Fitting a minibinder to a bacterial lipoprotein

We start with a tryptophan. It sits on a strand of our target, a Pseudomonadota lipoprotein with a Yx(FWY)xxD motif, near several leucines and a glutamate. Facing it is a 63-residue binder of three helices. Every structure and outcome here is computed, and none is measured.

Here is the target: MRLQTLTCLSLLMMVAGSAVADSTNPPATLQFRETKLGKVLATRDQMTLYVFADDQPGRTMCYKDCLEHWEPYHAEANDQGFKHFSLLWRADETLQWAYKGQPLYTYKGDTRPGEVNGYKVDPKWSPARPLDPKKN

And here is the starting binder: DAPEARRLIARLYRRISANRGRPGIREALMRLFNELQAQVARDFSLETLEALDQEVDRVLAAA

Computed backbone of the complex, before any changes:
């Protein structure tokens, strides 16, 4: 009388929720946010993230006096990189988030979500921009 | 992005933690960790990961 598609079923074996649990989903501590300067990378609390032109891939150049105005966006011990987001050890043995190999910072002059007061404070600092697919 | 990269990252993190009393070794391992992370974030190969893992072993053996 009736057809039943049994097949379906065994697909339950693909429930590998553990596989999803092992996924490299981005940490909830990073997001993109629209600002008056366009889309920028931001913290979970929506504070603008910046990059420093003197930084090298895998090496920070902002230490000592630089830290009076710029705060490294610290990663936690259990954080893991994902796609263009990575970690690096600072010389003081703290972990810092990086995007496209560039270490990330907040600006201490930004006191509210969405502010971009670090823009044009110093020409070596700029907001962290999302990867532009058109610029391959 | 591959599980192999994650295992190497975790292994290297553990070796850094295990060498708290050896600042020269820790500094070398932290540089290798940062290099690994930078390569994984941009592009990587299993051959590059294997080369980095071998360099970790050389740093530890020189201690």
């Amino acid at each position: 009388m009736r057809l039943q598609t049994l097949t379906c079923l065994s697909l339950l074996m693909m429930v590998a929720g553990s596989a999803v649990a092992d996924s490299t989903n981005p940490p909830a501590t990073l997001q993109f946010r629209e600002t008056k300067l366009g889309k920028v990378l931001a913290t979970r609390d929506q504070m603008t993230l910046y990059v420093f032109a003197d930084d090298q891939p895998g090496r920070t150049m902002c230490y000592k006096d630089c830290l009076e105005h710029w705060e490294p966006y610290h990663a936690e011990a259990n954080d893991q990189g994902f796609k263009h987001f990575s970690l690096l050890w600072r010389a003081d043995e703290t972990l810092q988030w990086a995007y496209k190999g560039q270490p990330l910072y907040t600006y201490k002059g930004d006191t509210r979500p969405g502010e971009v007061n670090g823009y044009k404070v110093d020409p070596k600092w700029s907001p962290a921009r999302p990867l532009d697919p058109k610029k391959n | 992005d591959a599980p192999e990269a994650r295992r190497l990252i975790a292994r290297l993190y553990r070796r850094i933690s295990a060498n708290r009393g050896r600042p020269g070794i820790r500094e070398a391992l932290m540089r290798l960790f940062n290099e690994l992370q930078a390569q994984v974030a941009r592009d990587f190969s299993l051959e590059t990961l294997e080369a980095l893992d071998q360099e970790v072993d050389r740093v530890l053996a020189a201690a």

That tryptophan is the target's W89. The binder's Y13 and I16 reach it from helix 1, and M30, F33 and N34 from helix 2. N34 also hydrogen-bonds to the backbone of the target's G58 and W89, while the binder's R26 forms a salt bridge with the target's E93. We compare each mutant with the incumbent, the best design so far.

The R6Q/M30V/A41E mutant is thought to leave the binder less able to bind the target, so we drop it. In the incumbent, R6 grazes the target, M30 rests on the target's W89 and E93, and A41 on its H84. The mutant has no reliable pose. Valine's shorter reach or glutamate's charge could be responsible.

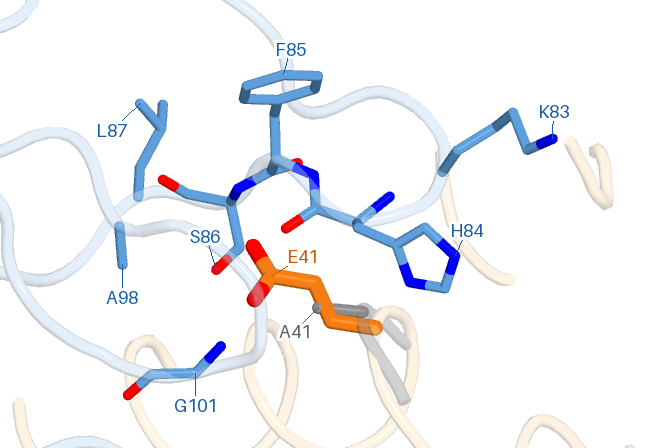
A41E near the target's H84, with the mutant overlaid on the earlier pose, the old side chain gray, the new one orange and target residues blue. Each close-up shows one of several predicted models, with close polar atoms joined by dashes; the discussion ignores those that don't recur across predictions.

With R6Y/M30V/R31Y, predicted affinity decreases, and again no pose is trustworthy. R6 and R31 have little or no contact to lose, so suspicion falls on the shared M30V, though it is never tested alone.

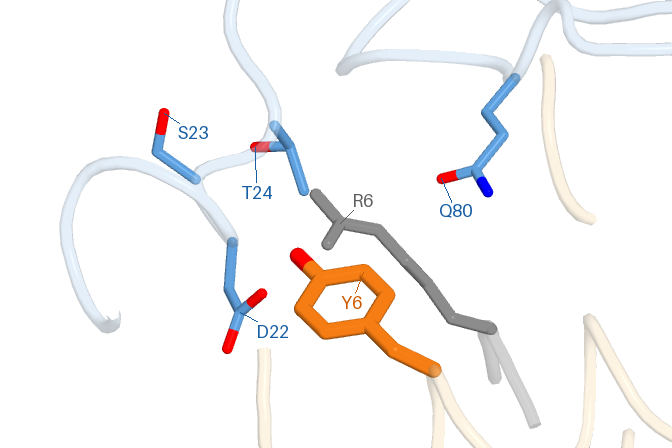
R6Y near the target's D22, S23 and Q80, overlaid on the earlier pose.

Per the model, Q37T/A38Y probably enhances recognition, and it becomes the incumbent. Both mutations are on helix 2. Q37 lies against the target's L87, whereas threonine hydrogen-bonds to that residue's backbone. A38 only brushes the target's G58, whereas tyrosine spreads over its P57 and G101. Proline and glycine make good surfaces for a flat ring, but either mutation could supply the gain.

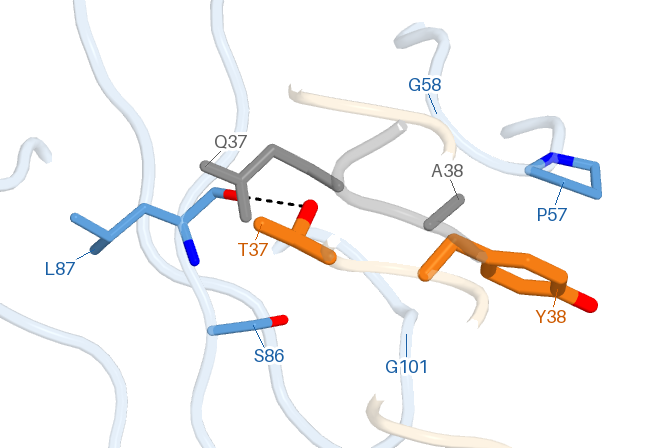
Q37T and A38Y with the target's P57, L87 and G101.

F33M is expected to weaken binding, and we keep phenylalanine. Methionine still touches the target's L87 and W89, and adds L95, but the binder sits differently. Perhaps a rigid ring of the right size sets the pose better than a flexible chain.

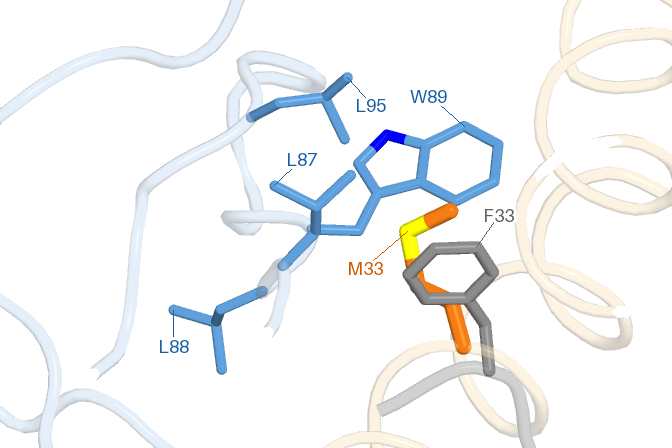
F33M among the target's L87, W89 and L95.

For D1Q/Y13Q, computed affinity increases, and we carry both forward. At the binder's tip, D1 has no lasting contact, while glutamine hydrogen-bonds to the backbone of the target's K83. Y13, which by now bonds to the target's A77 backbone, gives way to a glutamine that both leans on W89 and hydrogen-bonds to it. An amide may suit the polar edge of that ring, although we cannot separate the mutations.

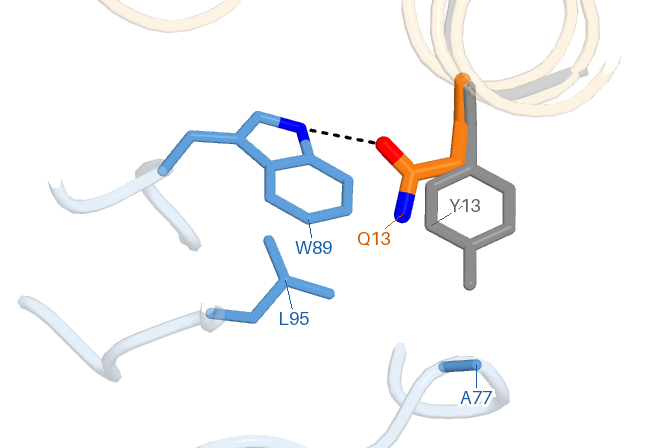
Y13Q beside the target's A77, W89 and L95.

F33W/Y38V probably impairs recognition in the model, so the incumbent stays. W33 keeps the target's W89 but loses L87, and V38 keeps its P57 but loses G101. The pose shifts, and the binder's Q13 and I16 come away from W89. The larger ring may be prying helix 1 off the site.

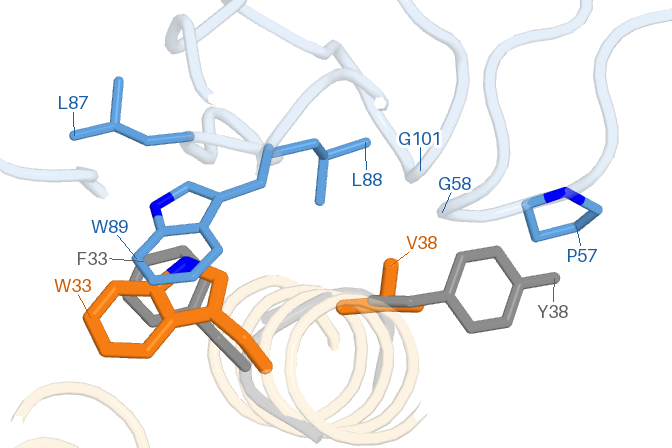
F33W and Y38V with the target's P57, L87, W89 and G101.

Q1I/R26K is predicted to leave the binder less able to bind, and we set it aside. Isoleucine cannot make glutamine's side-chain hydrogen bond, and contact with the target's K83 disappears. Lysine keeps the salt bridge to the target's E93 and also rests against it. The cost may lie at the tip, or in giving up arginine's broader charged group.

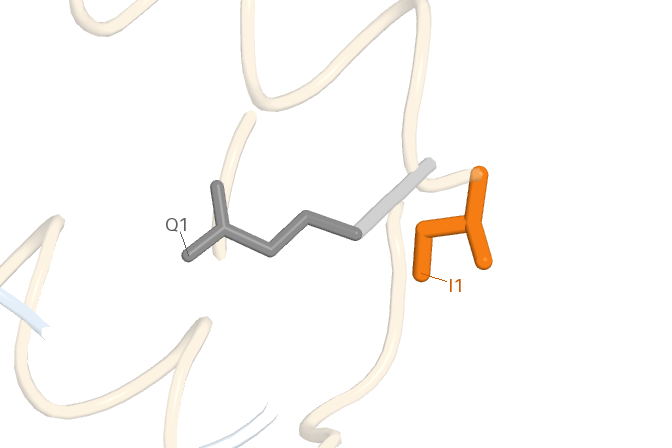
Q1I, with the old binder overlaid on the new pose and no target residue close enough to draw.

With A41T, modelled affinity increases, giving us a new incumbent from a single mutation. Alanine, late in helix 2, touches the target's H84 and bonds to it through the binder's backbone. Threonine instead lies against the target's K100, and in later models touches both. Its small branched side chain plausibly fills the space between these loops.

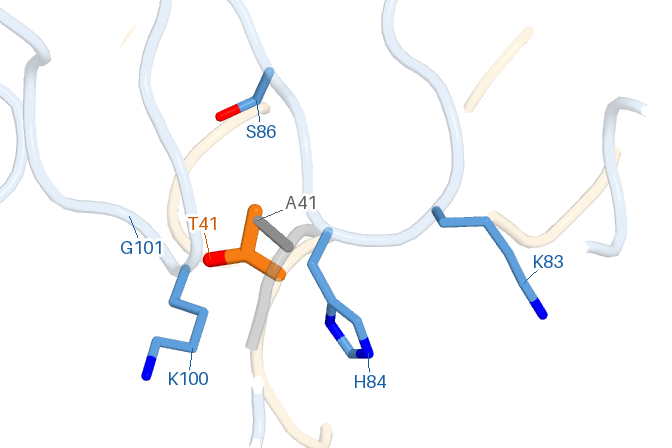
A41T with the target's H84, K100 and G101.

The model suggests that E4R/A51R enhances recognition, and we keep both. These positions, on helices 1 and 3, have no steady target contact before or after. The binder becomes more positive, but the contacts do not explain the gain.

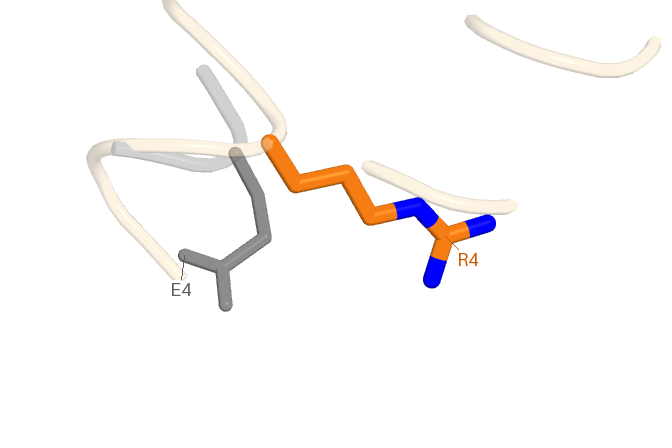
E4R, with the old binder overlaid on the new pose and no target residue within drawing range.

Q13N/I16E/D43N is expected to leave the binder far less able to bind, and we discard it. No dependable pose remains. Asparagine shortens Q13, which in this incumbent bonds to the target's A77 backbone, and the loop residue D43 has no contact to lose. I16E puts a charge where a hydrocarbon meets the target's W89, making it a natural suspect.

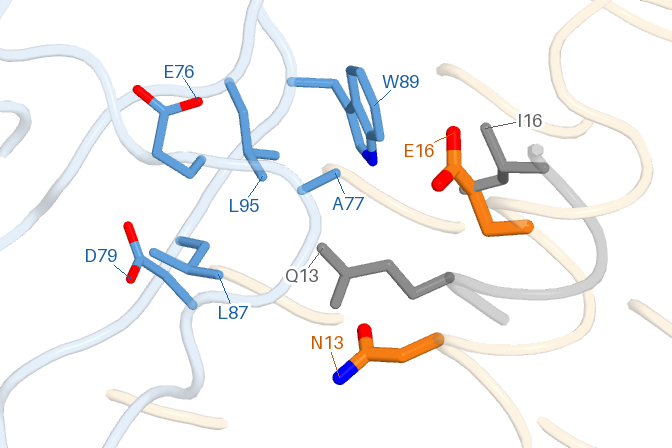
Q13N and I16E near the target's A77 and W89, overlaid on the earlier pose.

For I16W/T41S, predicted affinity falls sharply, and the binder finds no convincing position. Tryptophan may be too bulky for isoleucine's place against the target's W89. Serine, meanwhile, lacks the methyl group of the threonine that touches the target's H84 and K100. We keep neither.

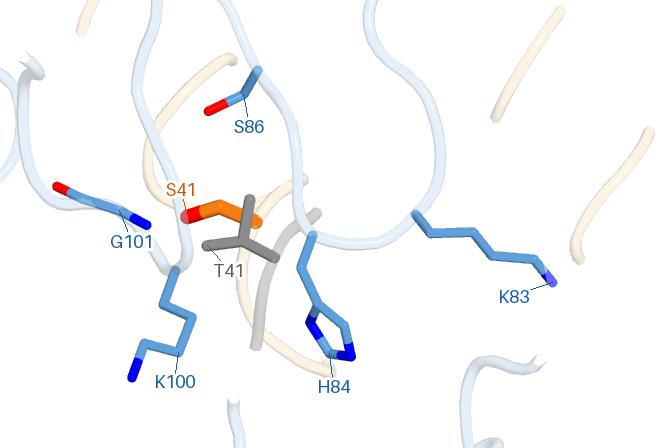
T41S near the target's H84 and K100, overlaid on the earlier pose.

Per the model, F33L/T41S/R42I probably impairs recognition severely, and it too lacks a reliable pose. Leucine removes the ring lying on the target's L87 and W89, serine again trims T41, and isoleucine replaces an arginine that skims the target's K100. The blame could be shared.

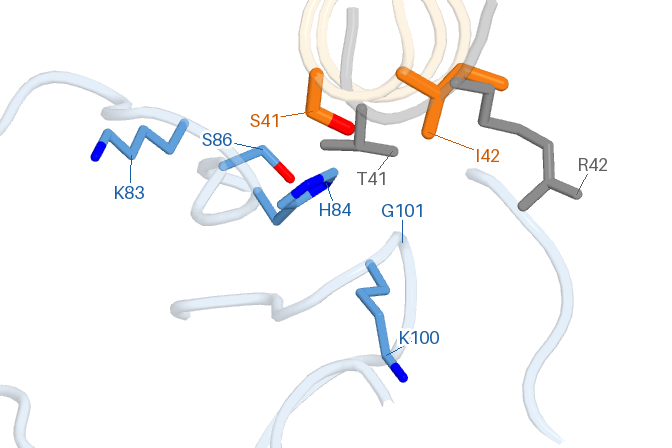
T41S and R42I near the target's H84, K100 and G101.

A2R/T48E is thought to leave the binder about as able to bind, so the incumbent holds. Neither position, on helix 1 or helix 3, engages the target in either version, which fits the outcome.

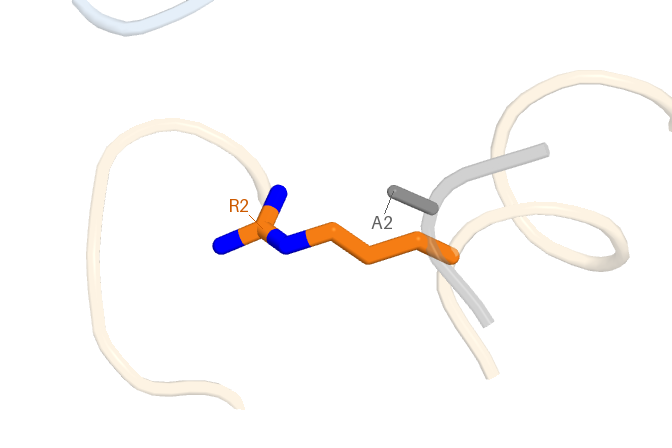
A2R, with no target residue near enough to show.

With F33W/N34W, computed affinity drops steeply, and the pose becomes uncertain. N34 normally nestles against the target's G58, L88 and W89, bonding to backbone on both a loop and a strand. Tryptophan is unlikely to reproduce that bridge, and adjacent tryptophans probably crowd the site. We move on without them.

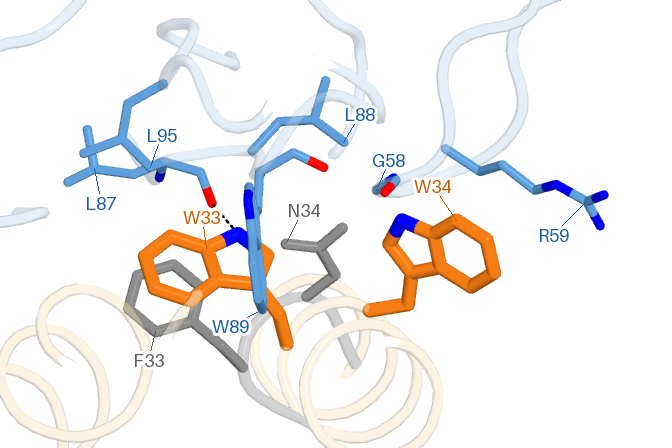
F33W and N34W with the target's G58, L87, L88 and W89.

A18R/Q39M/R58E probably improves recognition, according to the model, and it takes over as incumbent. There is one mutation on each helix, and none of these positions contacts the target before or after. Elsewhere, the binder's Q13 regains its hydrogen bond to W89, and its R42 gains one to the target's K100 backbone. The effect may be indirect, through how the helices settle.

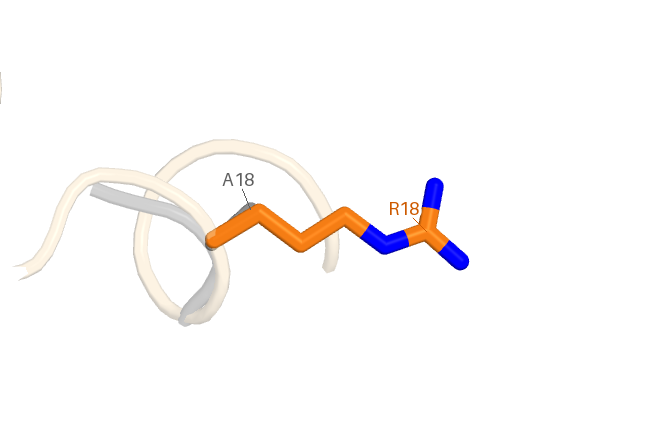
A18R, with no target residue close enough to draw.

Q13E/F33Q is predicted to leave the binder much less able to bind, with no credible pose, and we reject it. Q13E brings a charge up to the target's W89, while F33Q puts a polar amide where a ring covers L87, L88 and W89. Both plausibly spoil this largely nonpolar patch.

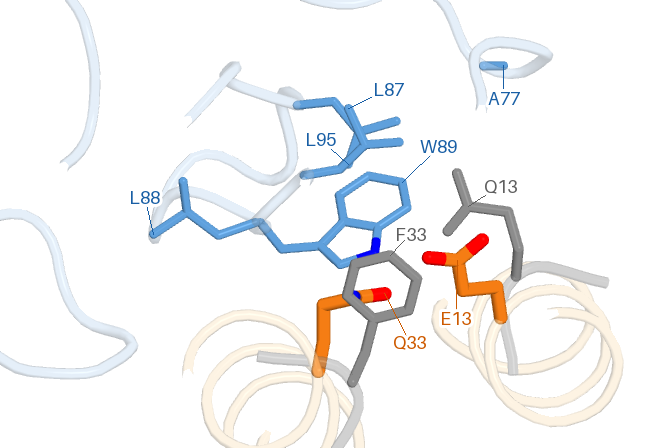
Q13E and F33Q near the target's L87, L88 and W89, overlaid on the earlier pose.

For R7A/V40M/T48E, modelled affinity decreases, and the incumbent stands. Positions 7 and 48 stay clear of the target, and M40 gains only a glancing contact with its K83. The binder's R42 loses its bond to the target's K100 backbone, which may account for the decline.

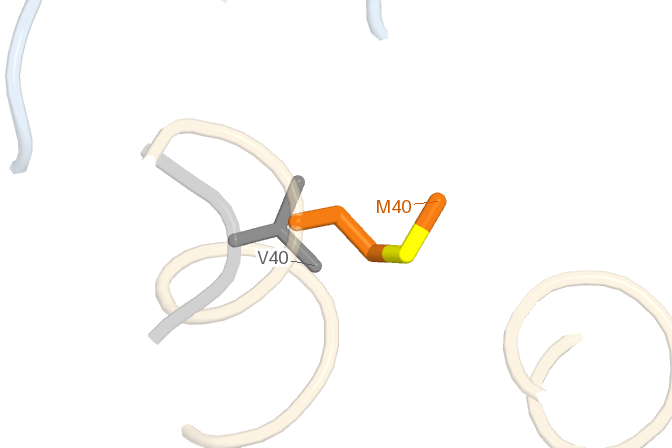
V40M, with no target residue within drawing range.

Our best design therefore carries D1Q/E4R/Y13Q/A18R/Q37T/A38Y/Q39M/A41T/A51R/R58E. It is predicted to bind far better than the starting binder, and its interface is modelled with confidence.

Here is its sequence: QAPRARRLIARLQRRISRNRGRPGIREALMRLFNELTYMVTRDFSLETLERLDQEVDEVLAAA

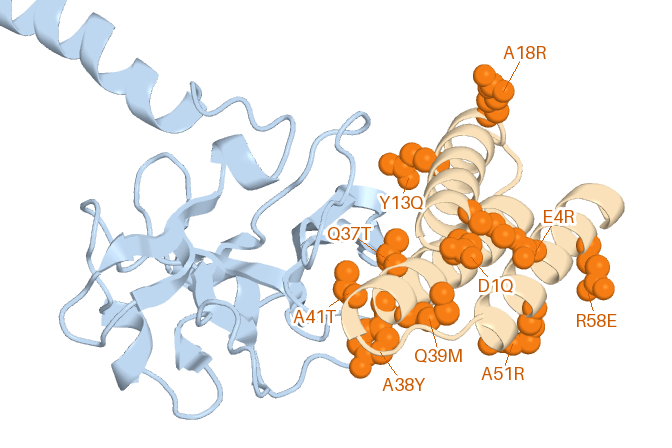
The final complex, with the target pale blue, the binder pale orange and side chains that differ from the start as orange spheres.

So what does this target want? The predictions favor surrounding its W89 with nonpolar side chains of the right size: the binder's I16, M30 and F33, with that phenylalanine also covering L87 and L88. At the margins, they favor a neutral amide at binder position 13, bonding to W89, and arginine at 26, paired with the target's E93.

Along helix 2, they favor small polar residues that reach the target's backbone: N34 to G58 and W89, T37 to L87, and T41 to G101, with that threonine also touching H84 and K100. The binder's Y38 supplies a ring over the target's P57 and G101, and its R42 reaches the K100 backbone.

The predictions argue against replacing F33, adding charge or bulk beside the target's W89, or shortening M30 or T41. Most of those warnings come from combined mutations, so the firmest individual preferences are phenylalanine over methionine at 33 and threonine over alanine at 41.